# Single swaps in a minibinder against a Flavobacterium T9SS sorting domain protein

The target was a T9SS type A sorting domain-containing protein from Flavobacterium.

Target sequence: YGYYYGGKTCAITVPGGTPEPTPVDFTRDAVSDSPLANEFTAVAYPNPFNDSFNLDIKGNHTAPVQVTVYDMMGRLLESNTITVDQANNTNIGANYPTGVYNVVVTQGEEVKMVRVVKQ

Starting binder sequence: DAEDDEEERQRRFRRQMAQQMTYEEILILIEVMEREIRRDGRNRRVRRILLQWLEIMIPQFGDDGEELKELIDRLERLLAALERRH

A model of the two together, with the target as the first chain:
Amino acid sequence: YGYYYGGKTCAITVPGGTPEPTPVDFTRDAVSDSPLANEFTAVAYPNPFNDSFNLDIKGNHTAPVQVTVYDMMGRLLESNTITVDQANNTNIGANYPTGVYNVVVTQGEEVKMVRVVKQ
Amino acid sequence: DAEDDEEERQRRFRRQMAQQMTYEEILILIEVMEREIRRDGRNRRVRRILLQWLEIMIPQFGDDGEELKELIDRLERLLAALERRH
């Protein structure tokens, strides 16, 4: 149950795992899965990166976004609450060592996790 | 308490992240884990987090990752040696 876990009903079955149960987060189940025009999205580029990366966040421009970066040990490296436009114009990671990082982008109840890799 | 809830959220994120990693990204992760052992491997919290990473990674590559399995076995031996020293 805790070893392999997809967050949504998924037809994928893996060796040593069980089919994914339904999500337990009540606040997230009411949201439609599909509308691209209303989809809160976040990607990082370049990824992998050598110097720094930028975000490309698409969401509600009238609400702030929180951009939080953790390393693989769960250490908080950066946390900023800014506009979507400011987030999209920020270079991140110039002083990070080689590694894998978790970028969590939050706007209201919308959350996206973006994996970035520094080479 | 609130610290325990954040740790569980971070553990869930680590599991989700590992499910999507490529082999090359896993190799970088292993390099990071070796660096963290060298930096602060005597710290029990550091070792616990690294063991959580190993627990997640071991099932991921049993089919495709003989090279990765050897690297992960090396990490397990390093962590076990540190546990005996403390």
């Amino acid at each position: 149950y805790g070893y392999y876990y997809g967050g949504k009903t998924c037809a994928i079955t893996v060796p040593g795992g069980t089919p994914e149960p339904t999500p337990v987060d009540f606040t997230r189940d009411a949201v439609s899965d599909s509308p691209l025009a209303n989809e809160f999205t976040a990607v990082a580029y370049p990824n992998p990166f050598n110097d720094s990366f930028n975000l490309d966040i698409k969401g509600n421009h009238t609400a702030p976004v929180q951009v939080t970066v953790y390393d693989m040990m769960g250490r908080l490296l950066e946390s900023n609450t800014i506009t979507v436009d400011q987030a999209n114009n920020t270079n991140i990671g110039a002083n990070y060592p080689t590694g894998v990082y978790n970028v969590v982008v939050t706007q209201g109840e919308e959350v996206k996790m973006v994996r970035v890799v520094k080479q | 308490d609130a610290e325990d809830d954040e740790e569980e959220r971070q553990r869930r994120f680590r599991r989700q992240m590992a499910q999507q990693m490529t082999y090359e990204e896993i190799l970088i992760l292993i390099e990071v884990m070796e660096r963290e052992i060298r930096r602060d491997g005597r710290n029990r919290r550091v070792r616990r987090i690294l063991l959580q990473w190993l627990e997640i990674m071991i099932p991921q590559f049993g089919d495709d990752g003989e090279e990765l399995k050897e690297l992960i076995d090396r990490l397990e031996r390093l962590l076990a040696a540190l546990e005996r020293r403390h």

All structures and binding outcomes below came from computed predictions of the interface, and none was measured.

## Helix contacts around target R115, M72 and M73

The first mutant carried M17Q in binder helix 1, where the methionine lay against target N102 and R115. This variant was predicted to lose much of the affinity of the starting design, which remained the baseline. No reliable complex emerged, suggesting that a polar amide was a poor substitute for methionine's flexible, nonpolar side chain.

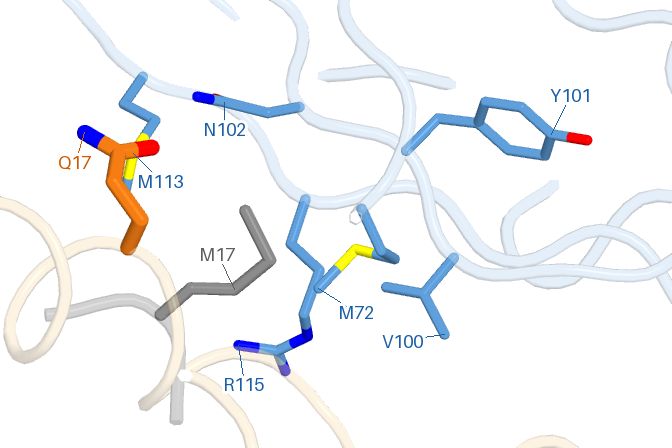
M17Q overlaid on the starting pose, with the old side chain in gray, the new one in orange, and target residues including N102, M113 and R115 in blue. The close-ups each come from a single predicted structure, whose polar contacts are dashed; only those that persist from model to model count as bonds in the text.

In binder helix 3, I49F replaced an isoleucine that touched target M73. With this swap, predicted affinity fell steeply. The binder could not be placed with confidence, perhaps because a rigid aromatic ring needed more room than the site offered.

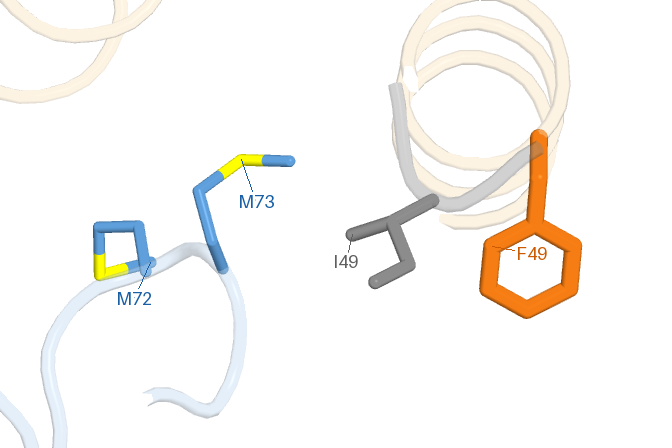
I49F overlaid on the starting pose, beside target M72 and M73.

W53A removed a helix 3 tryptophan that both rested on target M72 and hydrogen-bonded to its backbone. Modelled binding with W53A worsened greatly, and no dependable pose was found. Alanine has neither the broad face of the indole ring nor its NH donor, so both interactions were probably lost together.

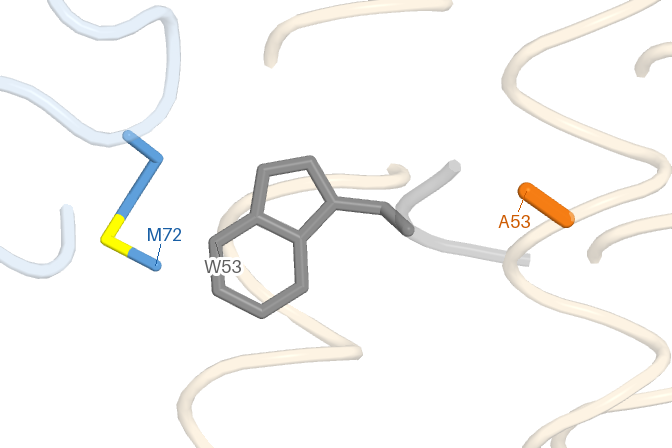
W53A overlaid on the starting pose, beside target M72.

## The binder's first loop and helix 1

Q20E altered the loop after helix 1, where the glutamine made a backbone hydrogen bond to target R115. The variant was predicted to gain affinity and became the baseline. E20 kept that bond while the pose shifted: binder M17 gained its own backbone hydrogen bond to R115, and binder M21 lost contact with target V100 and R115. The new carboxylate formed no salt bridge, so the gain may have owed more to the reseated binder than to charge.

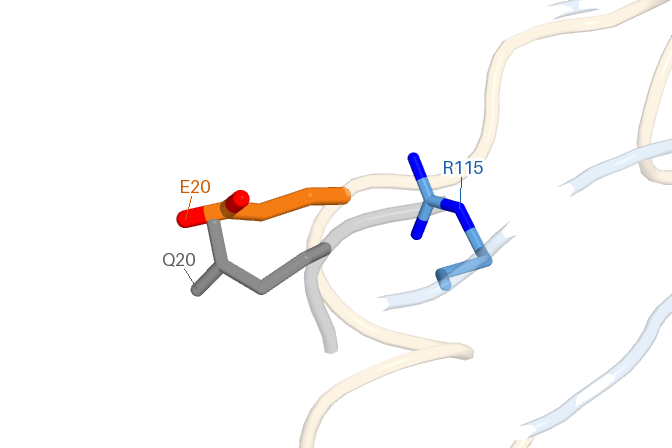
Q20E shown with target R115.

On the Q20E baseline, F13H changed a helix 1 phenylalanine that sat against target Y101, N102 and M113. The swap sent computed affinity sharply down and left the pose uncertain. Histidine is also aromatic, but its smaller, more polar ring probably covered this patch less well.

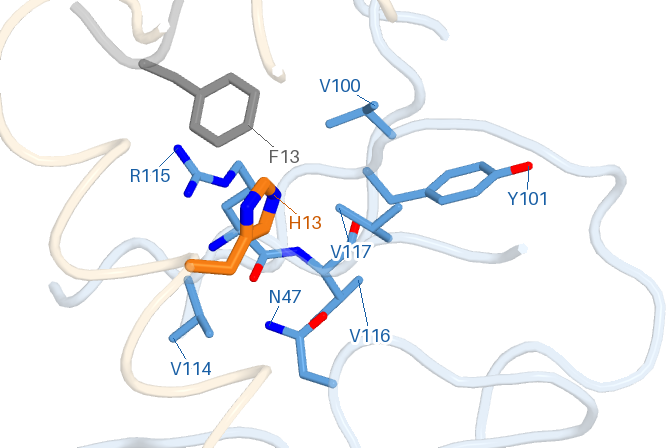
F13H on the baseline pose, with target residues including V100, Y101 and R115.

Q16M, one turn along the helix, replaced a glutamine that only grazed target M113 and R115. Predicted binding with Q16M became far worse, with no trustworthy placement of the binder. The glutamine's sparse contacts did not explain so large a loss.

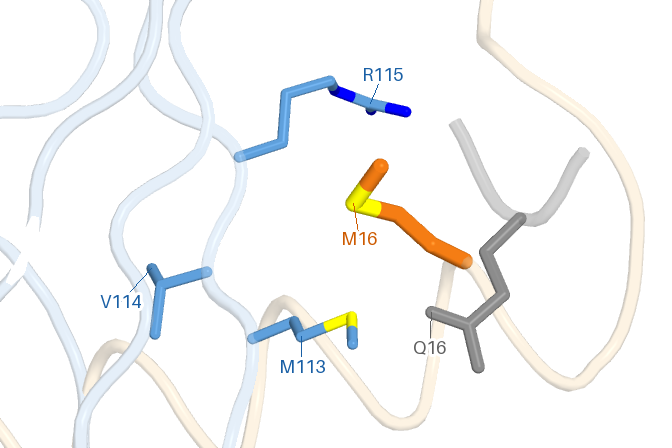
Q16M on the baseline pose, near target M113, V114 and R115.

Near the start of helix 1, E6A truncated a glutamate that leaned on target Y70 and hydrogen-bonded to it. The E6A variant was expected to lose a great deal of affinity, and its pose was unresolved. A methyl side chain cannot make that bond, which may have helped to tether this end of the helix.

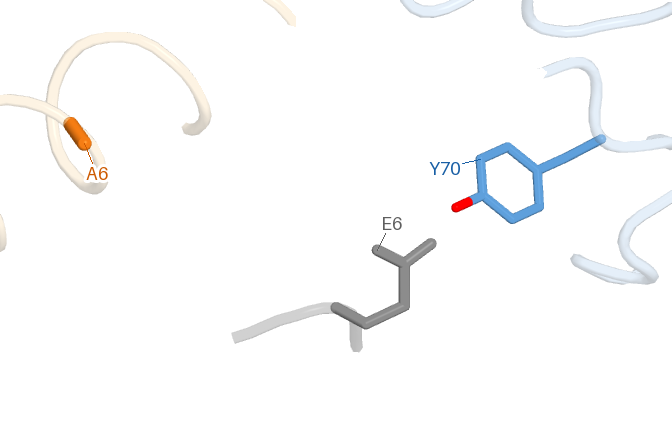
E6A on the baseline pose, beside target Y70.

## Helix 2 and the neighbouring contacts

V32I added a methyl group to a helix 2 valine in contact with target M72. So modified, the binder fell in predicted affinity. I32 still touched M72 and also reached target G99, while at target R115, binder M21 regained contact and binder M17 lost its backbone hydrogen bond. The added bulk may have nudged the binder out of its preferred seating despite the extra packing.

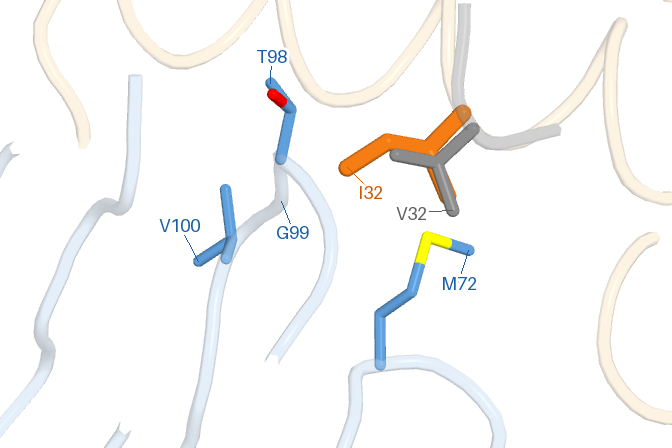
V32I shown with target M72, T98, G99 and V100.

R14H exchanged a helix 1 arginine that made only glancing contact with target M72. Computed binding with R14H deteriorated severely, and no credible complex was obtained. That light contact offered little explanation, although histidine's weaker tendency to form helices could have contributed.

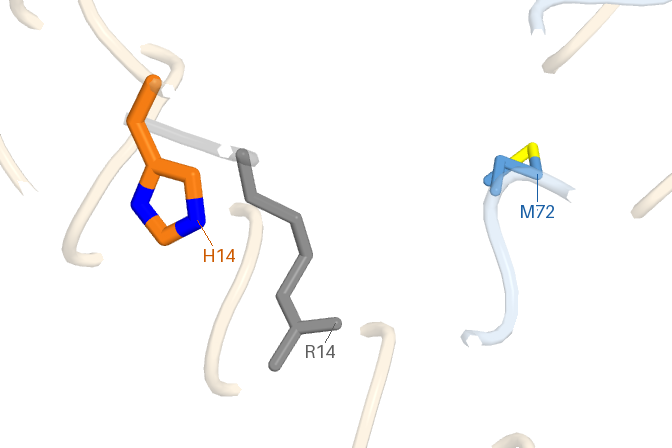
R14H on the baseline pose, near target M72.

E20S returned to the loop, where the glutamate's backbone was hydrogen-bonded to target R115. This variant was predicted to keep about the affinity of the baseline, and E20 was retained. S20 also hydrogen-bonded to R115, while binder M33 lost contact with target M72. A negative charge therefore appeared unnecessary at position 20.

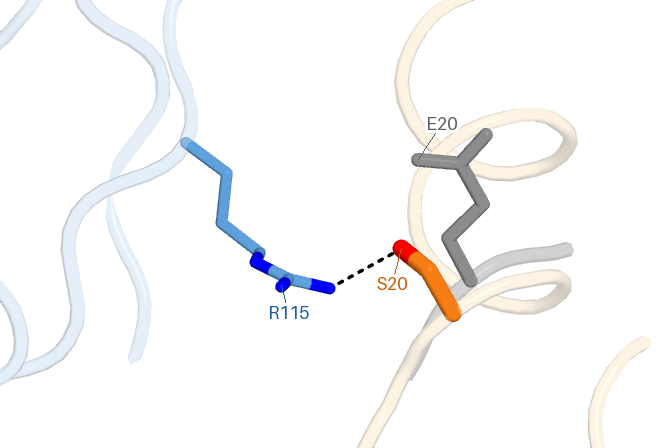
E20S shown with target R115.

E36N neutralized a helix 2 glutamate that lay on target M73 and formed a salt bridge with target R75, close to the like-charged target D71. With this change, modelled affinity dropped. N36 kept the M73 contact and hydrogen-bonded to R75. Binder D40 and E20 gained salt bridges to target R75 and R115, respectively, and binder M17 lost its backbone bond to R115. The original ion pair was apparently worth more than the new ones and any relief of repulsion from D71.

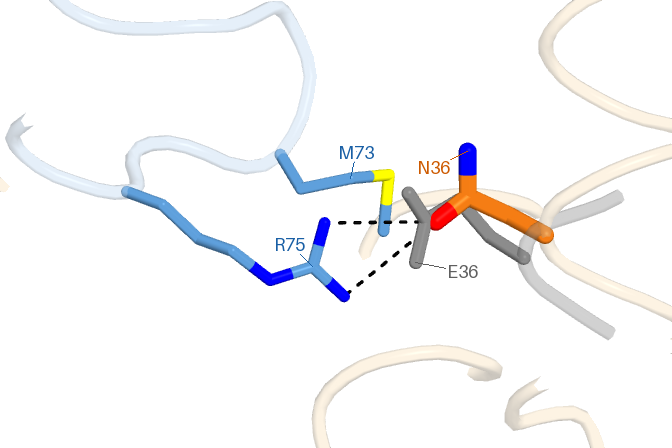
E36N shown with target M73 and R75.

## Contacts with the target's strands and M73 loop

M17E put a carboxylate in place of the helix 1 methionine, which in the baseline touched target V100 and R115 and made a backbone hydrogen bond to the latter. Predicted binding with E17 was much weaker, and the binder had no well-defined position. Together with M17Q, this suggested that the site needed nonpolar packing, even with an arginine close by.

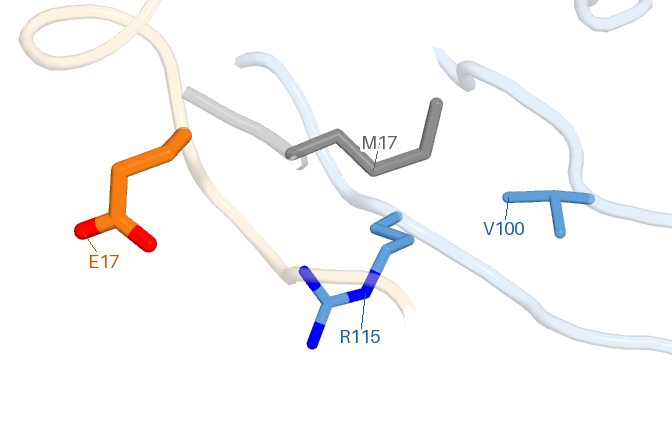
M17E on the baseline pose, beside target V100 and R115.

In helix 3, V46T changed a valine that rested against target M73. The variant was predicted to suffer a large loss of affinity and gave no reliable pose. Threonine has nearly the shape of valine, so the likely cause was a hydroxyl group entering the hydrophobic surroundings of M73.

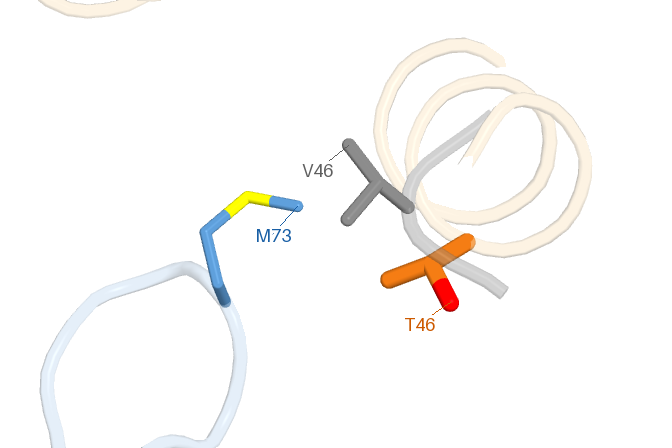
V46T on the baseline pose, beside target M73.

Q10R replaced a helix 1 glutamine lying against target Y70. Once it was introduced, computed affinity fell far below the baseline. No convincing arrangement was found; the longer, positively charged side chain may have fitted poorly beside the tyrosine.

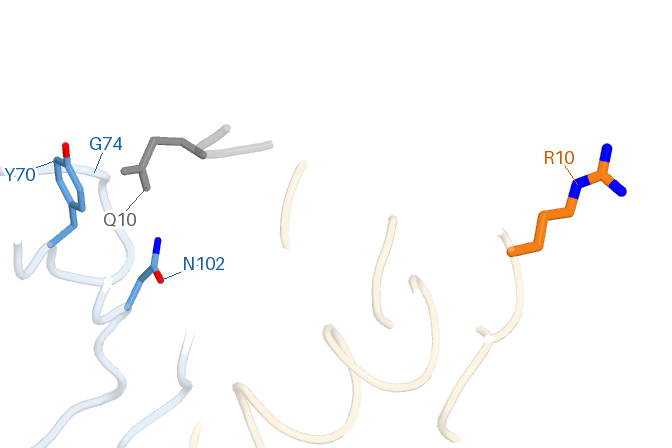
Q10R on the baseline pose, with target Y70, G74 and N102.

## The target-facing side of helix 2

E25R reversed the charge of a binder glutamate that paired with target R115 and touched target V117. Modelled binding with E25R worsened drastically, leaving the complex ill-defined. The swap presumably turned a salt bridge into repulsion between two arginines.

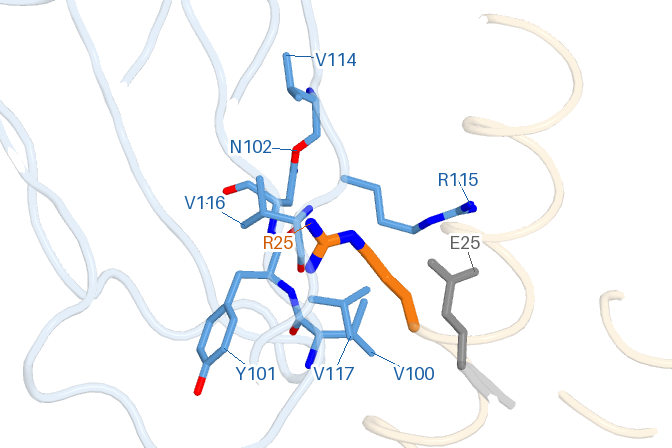
E25R on the baseline pose, with target residues including V100, R115 and V117.

E36Q kept the length but removed the charge of the glutamate that contacted target M73 and paired with target R75 near D71. The E36Q variant was predicted to lose affinity. Q36 retained only the M73 contact. Binder M21 regained contact with target R115, and binder R39 no longer sat near the like-charged R75, but neither compensated. As with E36N, the missing salt bridge was the probable cause.

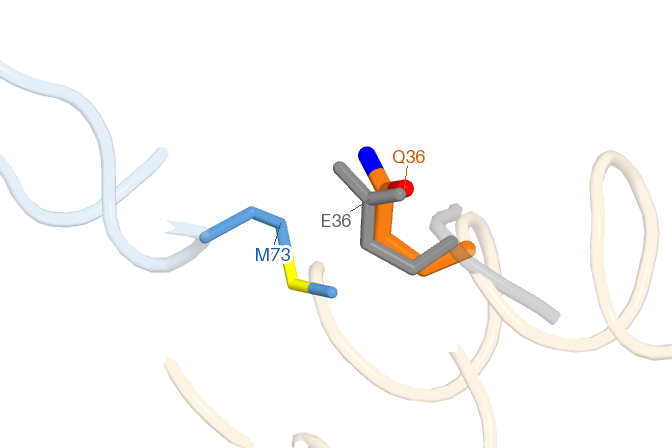
E36Q beside target M73, with the baseline binder overlaid on the mutant's pose.

E36L placed a nonpolar side chain at the same site, replacing the glutamate next to target M73 and R75. This swap lowered predicted affinity heavily, and no pose could be assigned with confidence. Leucine might suit M73, but it offered R75 neither charge nor polarity, which may explain why it fared worse than either amide.

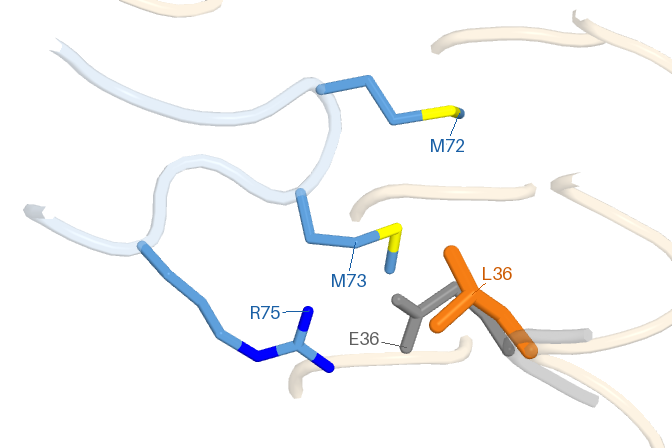
E36L on the baseline pose, with target M72, M73 and R75.

V32G removed the binder side chain that lay against target M72 midway along helix 2. Predicted binding with V32G improved, and this mutant became the baseline. G32 only brushed M72. Binder M17 traded contact with target V100 for M113, and binder M21 settled against target R115. Since isoleucine had the opposite effect, less bulk here may have let the binder seat better, despite glycine's usual cost in a helix.

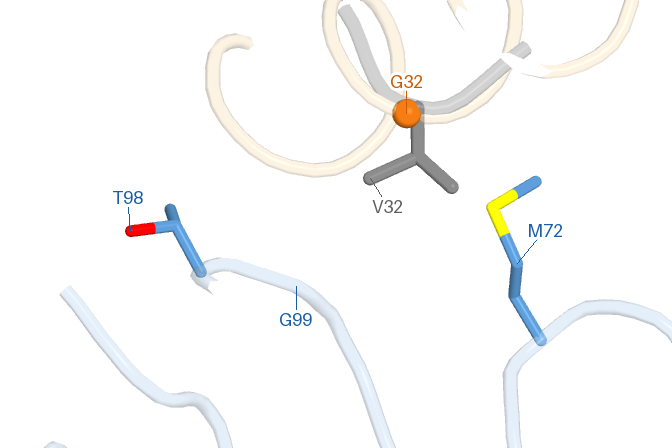
V32G shown with target M72, T98 and G99.

## The interface as a whole

The best design was Q20E+V32G, which had a confidently modelled interface and was predicted to bind far better than the start.

Final binder sequence: DAEDDEEERQRRFRRQMAQEMTYEEILILIEGMEREIRRDGRNRRVRRILLQWLEIMIPQFGDDGEELKELIDRLERLLAALERRH

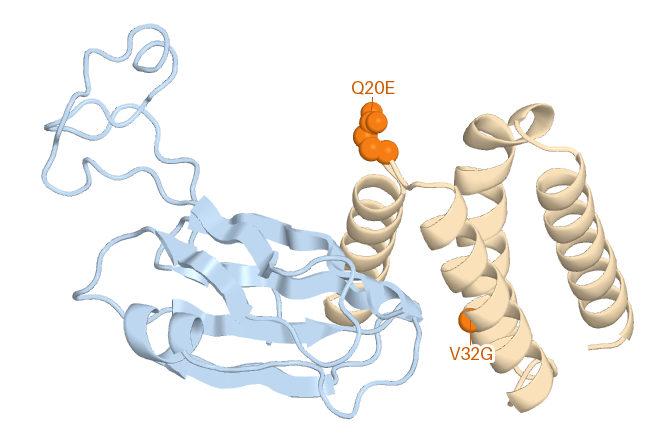
The final complex, with the target in pale blue, the binder in pale orange, and the Q20E and V32G positions marked by orange spheres.

The predictions favored a binder that surrounded the target's two loop methionines with hydrophobic side chains. Binder V46, I49 and L50 met target M73, while binder L29, M33 and W53 met target M72, with the tryptophan also bonding to its backbone. On the target's strands, binder F13 and M17 covered N102 and M113, and binder I28 lay against V117. Greater polarity at binder positions 13, 17 or 46, a phenyl ring at 49 and truncation at 53 were all strongly disfavored.

Around this core, the predictions favored glutamates at binder positions 25 and 36, paired with target R115 and R75; reversing the first charge or removing the second was costly. Backbone hydrogen bonds from binder M17 and Q19 further engaged R115 in the final model, and binder R35 bonded to the backbone of target T98. Binder R9 and Q10 met target Y70. Binder E6, Q10, R14 and Q16 were best left alone on the evidence of one swap each, even where their contacts looked minor.

At binder position 20, glutamate was preferred to glutamine and serine served about as well. At position 32, the predictions favored minimal bulk, with glycine ahead of valine and valine ahead of isoleucine.